An arginine on a helix of the target, flanked by exposed leucines, marks the site that this nanobody covers on a molybdenum cofactor synthesis domain protein from Agaricomycetes incertae sedis. All structures and binding outcomes described here are computer predictions, not measurements.

Target sequence: MSFRVAVLTVSDTASKDARADKSGPLIRDLIQPHSFVVADSRIVPDNESVVKAVVATWCSSGNIDWIITTGGTGFGEHDRTPEAIKALLEREAPGLVHLLLSSSISHTPLAALSRPVAGSIGRTLVVTLPGSTKAVRENLTCLLESGILRLGQLIPDHSPRGVTVQ

Starting nanobody sequence: QVQLQESGGGLVQAGGSLRLSCAASGTSDKKYVAGWYRQAPGKERELVAGISNLGITLYADSVKSRFTISRDNAKNTVYLQMNSLKPEDTAVYYCAAIPVTGDKDMYWGQGTQVTVSS

The predicted pose of the binder on its target:
């Protein structure tokens, strides 16, 4: 059974010109050697309602295990990805957030201004990444090497219900 | 190919303890996630506990606080310490492993019987 991933690039620039999206292709390149399948990818503008709609559609489909977003995690007026995702989460994963922030801050103190969000919606894990390719590589490599996603593969019938991380 | 061998099963009275071991071979790379599963007669196999290559753990709610998963990377071995055992814990216990990088296949041991008498 394949671990199915959906990738969402949140960027006004990339929504108008897909060639500007360098982070989405990088995510695909980073996860494929680990036998993850990119089942879908989308580019959307920095708009809270659009982000919510796409993520909700993937979660309701029942066949997406992991959603990775990139972009919209800063403090700019249009950086609304954290709010969009947090509104949908059924369970937050603050340990994943701590892991990603610790990694990012070790590379630059300015990452303290980032607003990553992680958690679950039904059977789907959602993780937000910053928009730059450097941050994507650093954060995603950290997450992949931790073994956390393989830990999720141990759960045979699609739900983290009844399982507690320590 | 990763090969797994469980040991430590047996018969124990309710309230007692057992420690299961899962020795891995066929890999020099210690980067795998391991889990313990159990299957009682007439029931589906269920996850009991899991541990990442970095020591991050998870537990089924039915065994939380009573069971502890751990690993010794020097011995390439994963353990399940089972305390306060109940008759409901009676099952065949299976060790499983998934390499962190590359291959997504789940490798299984042959299983070890745990029987908890009332």
């Amino acid at each position: 059974m394949s671990f199915r991933v959906a990738v969402l690039t949140v960027s006004d620039t990339a929504s108008k010109d897909a060639r500007a999206d360098k982070s989405g292709p990088l995510i695909r390149d980073l996860i494929q050697p680990h036998s993850f399948v990119v089942a879908d990818s989308r580019i959307v503008p920095d708009n809270e309602s659009v982000v919510k709609a796409v993520v909700a559609t993937w979660c309701s489909s029942g066949n997406i295990d992991w959603i990775i977003t990139t972009g919209g995690t800063g403090f700019g007026e249009h950086d609304r990805t954290p709010e969009a995702i947090k509104a949908l989460l059924e369970r937050e994963a603050p340990g994943l957030v701590h892991l990603l922030l610790s990694s990012s801050i070790s590379h630059t103190p300015l990452a303290a201004l980032s607003r990553p969000v992680a958690g679950s919606i039904g059977r789907t894990l959602v993780v937000t990444l910053p928009g730059s390719t450097k941050a994507v590589r650093e954060n995603l490599t950290c997450l992949l090497e931790s073994g956390i996603l393989r830990l999720g593969q141990l759960i045979p019938d699609h739900s983290p219900r009844g399982v507690t991380v320590q | 190919q990763v090969q797994l061998q469980e040991s430590g099963g047996g018969l124990v009275q309710a309230g007692g303890s057992l420690r299961l071991s899962c020795a891995a071979s066929g890999t020099s790379d210690k980067k795998y996630v391991a889990g313990w599963y159990r299957q009682a007669p007439g029931k589906e196999r269920e996850l009991v506990a899991g541990i990442s290559n970095l020591g991050i753990t998870l537990y089924a709610d039915s065994v939380k606080s009573r069971f502890t998963i751990s690993r010794d990377n020097a011995k390439n071995t994963v353990y399940l310490q089972m305390n306060s055992l109940k008759p409901e814990d009676t099952a065949v216990y299976y060790c499983a492993a998934i390499p962190v990088t590359g291959d997504k296949d789940m490798y299984w041991g042959q299983g070890t019987q745990v029987t908890v008498s009332s």

Numbering is sequential along each chain and follows no antibody scheme. In the starting model, the binder's CDR3 backbone hydrogen-bonds to that arginine, Arg150, and to the target loop from Pro33 to Ser35. Binder Val33, Tyr37, Leu47, Ile98 and Met106 surround target Leu154, while binder Thr57, Tyr59 and Asp61 pair backbone to backbone with the target's C-terminal segment. Each design is made from the best so far, the incumbent, and compared with it.

The first design changes binder Lys104 to Asn in CDR3, and predicted affinity is higher. Both side chains rest against target Ser35, and binder Gly102 loses a backbone hydrogen bond to target Pro33, so the contacts do not explain the gain. Removing a positive charge near target Arg150 may help. Asn104 is carried forward.

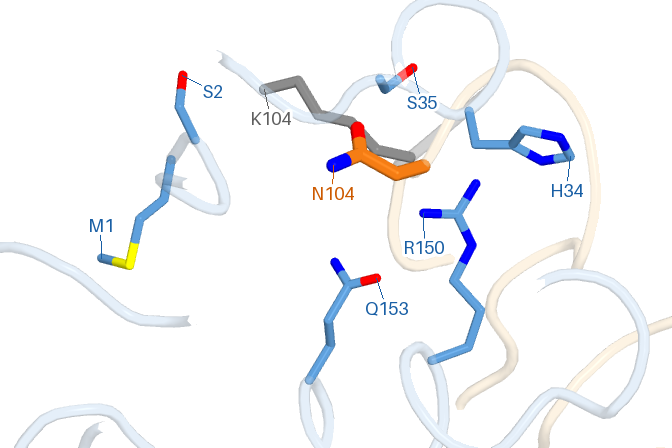
Lys104 to Asn, with the old side chain gray, the new one orange, and target residues including His34, Ser35 and Arg150 blue. Here and below, any dashes link polar atoms that lie close in one sampled model; the description keeps to bonds found in a majority of the models.

Combining Tyr59 to Trp in CDR2 with Gly102 to Leu in CDR3 is disfavored by the calculation. Trp59 keeps the backbone bond to target Thr164 and the contact with Gln166, and adds packing on Thr164. Leu102 loses glycine's backbone bonds to target Ser35 and Arg150 and only grazes Pro33 and His34. That loss is the likelier cause, although the mutations are not separated.

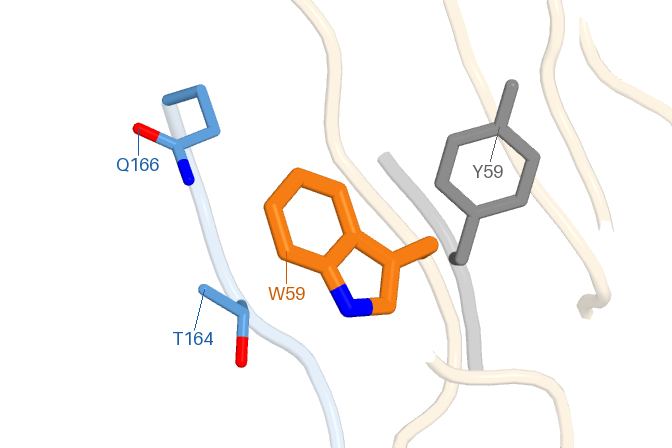
Tyr59 to Trp, with target Thr164 and Gln166.

With Gly35 to Met in CDR1 and Pro99 to Ser in CDR3, computed binding goes down sharply. In the incumbent, binder Gly35 lies just within reach of target Leu154, and the Pro99 backbone bonds to target Arg150. The variant cannot be placed reliably on the target. Methionine may crowd the interface, or serine may loosen a loop that proline restrains.

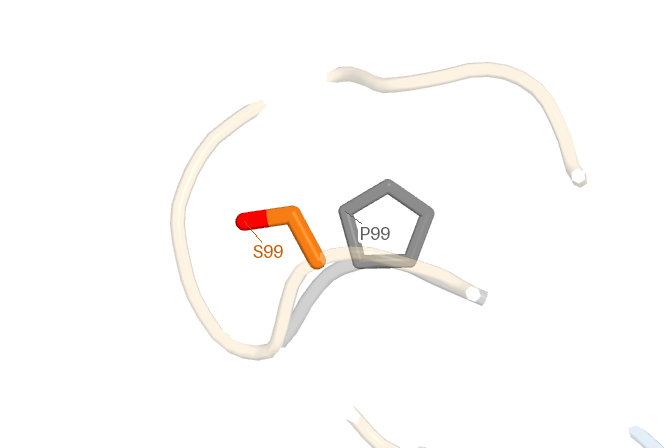
Pro99 to Ser, with no target residue near enough to draw.

Ile98 to Tyr, in CDR3, is inferior by the score. Like isoleucine, tyrosine lies against target Arg150, Gln153 and Leu154, and it adds a hydrogen bond to Gln153. However, binder Met106 loses its contact with Leu154. The larger ring may disturb neighboring packing by more than the new bond repays.

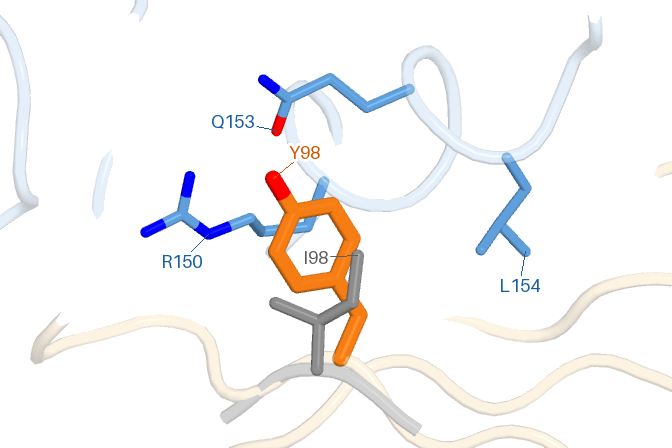
Ile98 to Tyr, with target Arg150, Gln153 and Leu154.

When Ile56 to Thr in CDR2 accompanies Gly102 to Asp in CDR3, the modelled interface deteriorates. Thr56 still meets target Ile148 and Leu151, but offers these hydrophobic residues a smaller, more polar surface. Asp102 retains the backbone bond to target Ser35 and loses the one to Arg150, forming no salt bridge despite its complementary charge. Either mutation could be responsible.

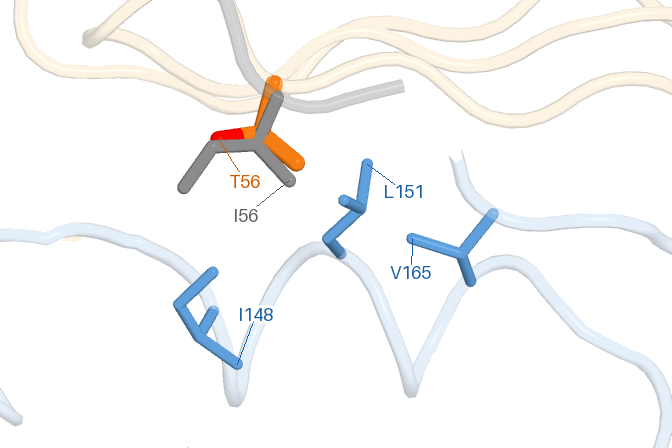
Ile56 to Thr, with target Ile148, Leu151 and Val165.

Gly35 to Arg, made alone in CDR1, gives far lower predicted affinity. Glycine's marginal contact with target Leu154 gives way to a complex with no dependable arrangement. A large side chain here can thus do the damage by itself, probably because a long, charged group fits poorly in a confined space facing the target's leucines.

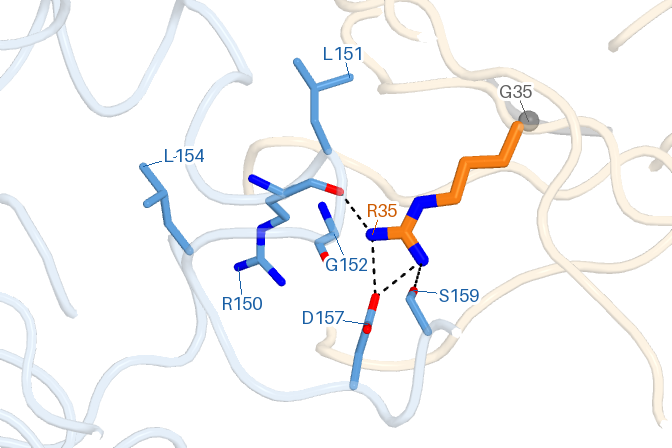
Gly35 to Arg, with target residues including Arg150, Leu151, Leu154 and Asp157.

For Gly102 to Arg in CDR3, computed binding goes down. The backbone bonds to target Ser35 and Arg150 are reduced to glancing contacts, and binder Val100 also loses its bond to Arg150. Leucine, aspartate and arginine all forfeit the bond from position 102 to Arg150, which suggests that the loop needs glycine's small size or conformational freedom more than any particular charge.

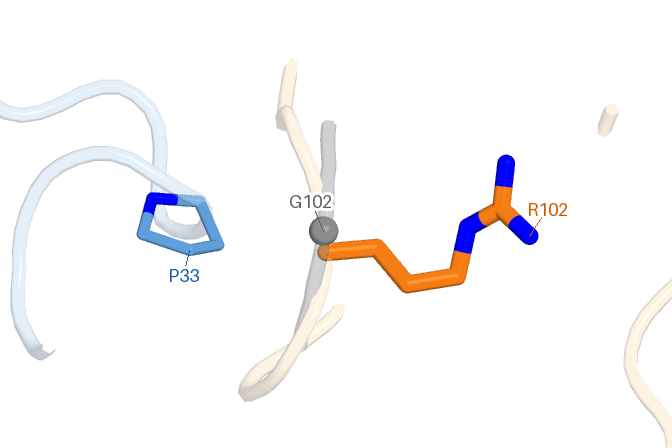
Gly102 to Arg, with target Pro33.

Gly35 to Ala in CDR1, together with Ser52 to Gly in CDR2, leaves predicted affinity about the same. Ala35 now packs against target Leu154, whereas Gly52 gives up serine's contact with target Gly147 and scarcely reaches Leu151. Binder Ile98 and Met106 lose contact with Leu154, and binder Leu47 with target Ile155. A methyl group at position 35 appears tolerable in this pairing, but the incumbent stands, with Asn104 its only mutation.

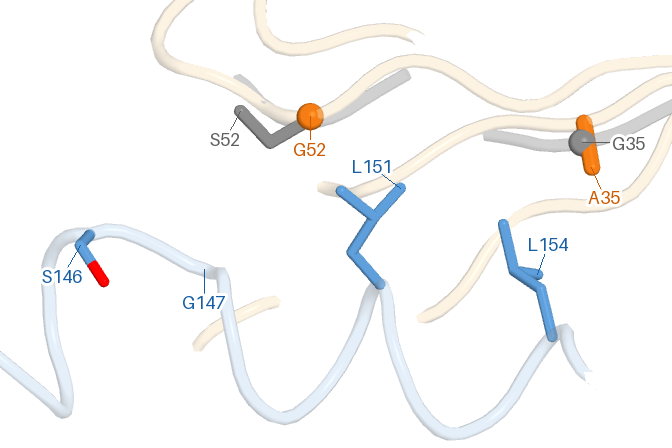
Ser52 to Gly and Gly35 to Ala, with target Ser146, Gly147, Leu151 and Leu154.

Ser52 to Glu, in CDR2, is strongly disfavored by the calculation. Serine sits against target Gly147, and with glutamate no credible binding geometry emerges. The longer side chain may not fit so near the target backbone, and its charge could be partly buried or repelled by target Glu145.

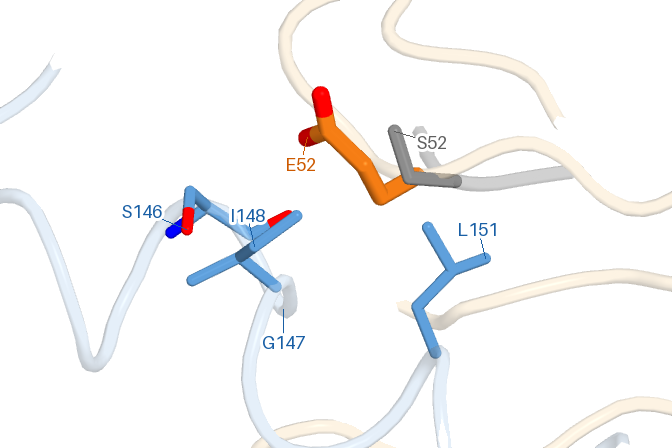
Ser52 to Glu, with target Ser146, Gly147, Ile148 and Leu151.

The design carrying Gly35 to Leu in CDR1 and Asn53 to Trp in CDR2 is far inferior by the score. Asn53 hydrogen-bonds to the backbone of target Glu145 in the incumbent, but the variant's placement is too uncertain to assign contacts. Crowding near target Leu154 would agree with the methionine and arginine results at binder position 35, although the bulky tryptophan may also contribute.

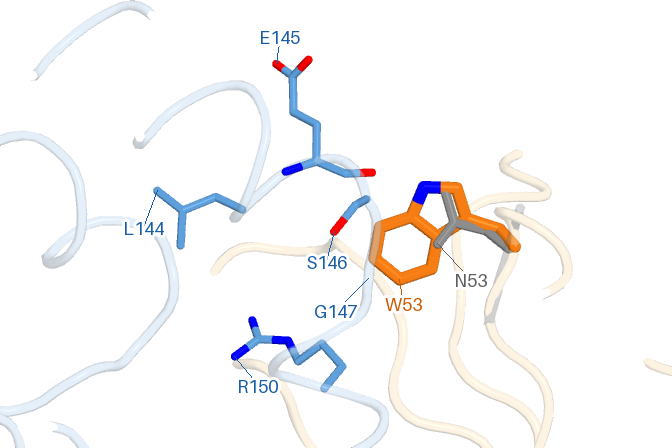
Asn53 to Trp, laid onto the incumbent's pose, with target Leu144, Glu145, Ser146, Gly147 and Arg150.

On mutation of Gly50 to His in CDR2, the modelled interface deteriorates severely. Glycine only brushes target Leu151 and Leu154, and the histidine variant has no well-defined bound position. As at binder position 35, sparse contact need not mean spare room: the absence of a side chain may be what lets the target helix approach.

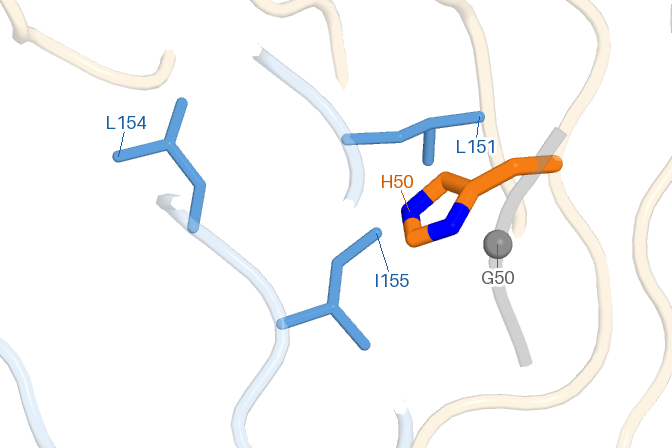
Gly50 to His, with target Leu151, Leu154 and Ile155.

Pro99 to Leu and Met106 to Lys, both in CDR3, are together favored by the calculation. Leu99 preserves the backbone bond to target Arg150. Lys106 merely skirts target Gln153 and Leu154, giving up methionine's packing on the latter, while binder Leu58 gains contact with target Val163. The loop may settle more easily without proline, or lysine may suit a partly exposed position, but neither can be credited separately. Both join Asn104 in the incumbent.

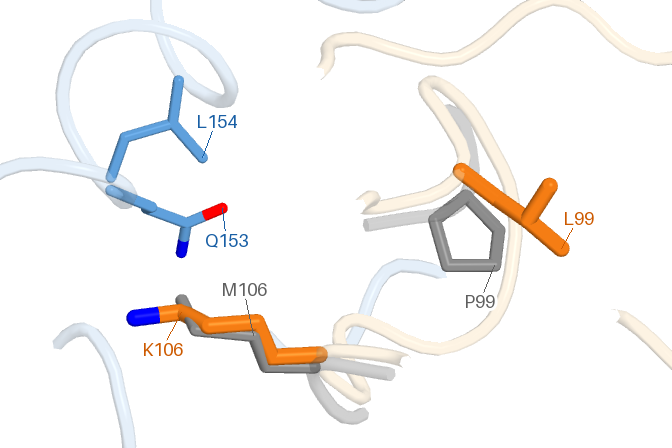
Met106 to Lys and Pro99 to Leu, with target Gln153 and Leu154.

After Tyr59 to Leu in CDR2, computed binding is essentially unchanged. Leucine maintains the backbone bond to target Thr164 and the packing against Gln166, although binder Lys64 loses contact with Thr164. That bond persists with tyrosine, tryptophan and leucine, suggesting that this position works mainly through its backbone. Tyr59 is retained.

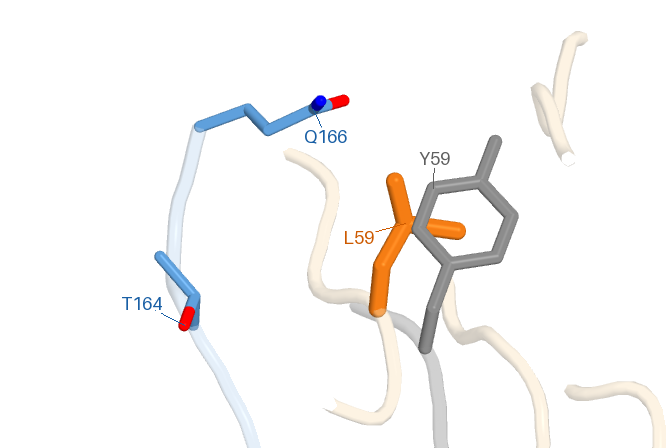
Tyr59 to Leu, with target Thr164 and Gln166.

Pairing Thr57 to Glu in CDR2 with Ile98 to Arg in CDR3 makes predicted affinity much lower. Glu57 keeps the backbone bond to target Gln166, and Arg98 still lies against target Arg150, Gln153 and Leu154. Nearby, binder Asn104 trades its packing on target Ser35 for hydrogen bonds to Arg150 and Gln153, and binder Gly102 loses a backbone bond to target His34. A positive charge beside Arg150 may distort the loop, though a cost from Glu57 cannot be excluded.

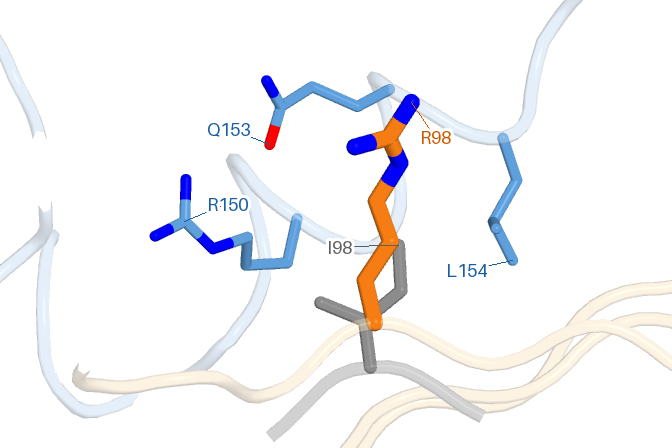
Ile98 to Arg, with target Arg150, Gln153 and Leu154.

With Asp103 to Pro in CDR3, the modelled interface improves. Aspartate makes only faint contact with target Ser35 and Arg150, as does proline, which also grazes target Pro33. Binder Leu58 loses its contact with target Val163. These changes do not account for the gain, but proline may stiffen the turn between binder Gly102 and Asn104 in a suitable shape. Pro103 is kept.

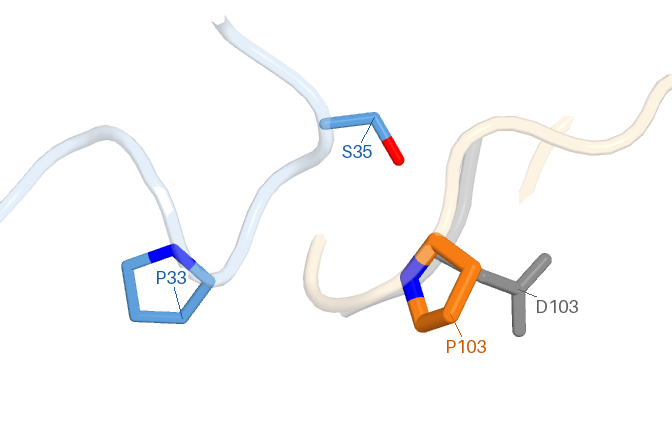
Asp103 to Pro, with target Pro33 and Ser35.

Thr101 to Leu, in CDR3, is superior by the score. Threonine packs only against target His34, whereas leucine also reaches Leu144 and Glu145, bridging the target loop and the neighboring helix. The added nonpolar surface plausibly outweighs a lost contact between binder Val33 and target Leu151. Leu101 enters the incumbent.

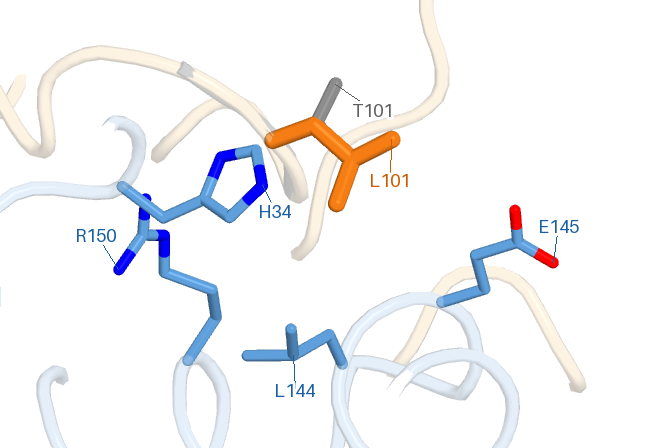
Thr101 to Leu, with target His34, Leu144, Glu145 and Arg150.

The best design overall carries Pro99 to Leu, Thr101 to Leu, Asp103 to Pro, Lys104 to Asn and Met106 to Lys, all in CDR3. Its predicted affinity is far higher than that of the starting nanobody, and its interface is modelled with confidence.

Final nanobody sequence: QVQLQESGGGLVQAGGSLRLSCAASGTSDKKYVAGWYRQAPGKERELVAGISNLGITLYADSVKSRFTISRDNAKNTVYLQMNSLKPEDTAVYYCAAILVLGPNDKYWGQGTQVTVSS

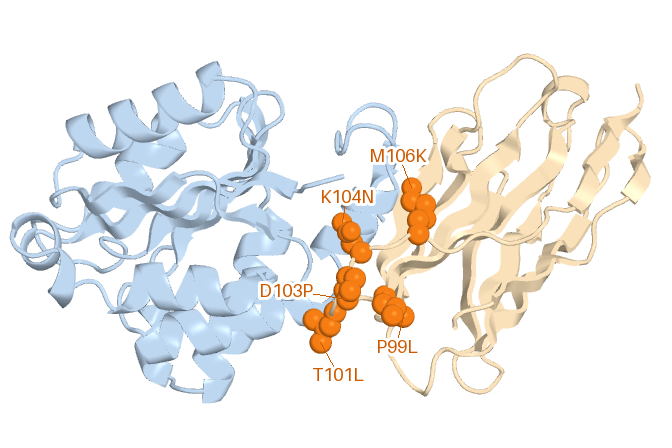
The whole final complex, with the target pale blue, the binder pale orange, and side chains that differ from the start as orange spheres.

Against this target, the predictions favor a binder that holds Arg150 through backbone hydrogen bonds, here from CDR3 positions 99, 100 and 102. Within that loop they favor glycine at 102, proline at 103, a leucine at 101 spanning target His34 and Leu144, and a neutral asparagine at 104, which bonds to target Ser35 in the final model. The target's hydrophobic patch of Leu151, Leu154 and Ile155 is met by the binder's aliphatic Val33, Leu47, Ile56, Leu58 and Ile98, with binder Tyr37 and Asn53 bonding to the target backbone at Leu154 and Glu145. Binder positions 57, 59 and 61 secure the C-terminal segment through backbone pairing, and 59 accepts leucine about as well as tyrosine.

The calculation most consistently disfavors large side chains at binder positions 35, 50 and 52, which are best kept small. It also argues against replacing Gly102, against tyrosine at 98 and, less certainly, against arginine there. Extra hydrogen bonds do not by themselves raise predicted affinity; the favored designs adjust CDR3 while preserving its backbone hold on target Arg150.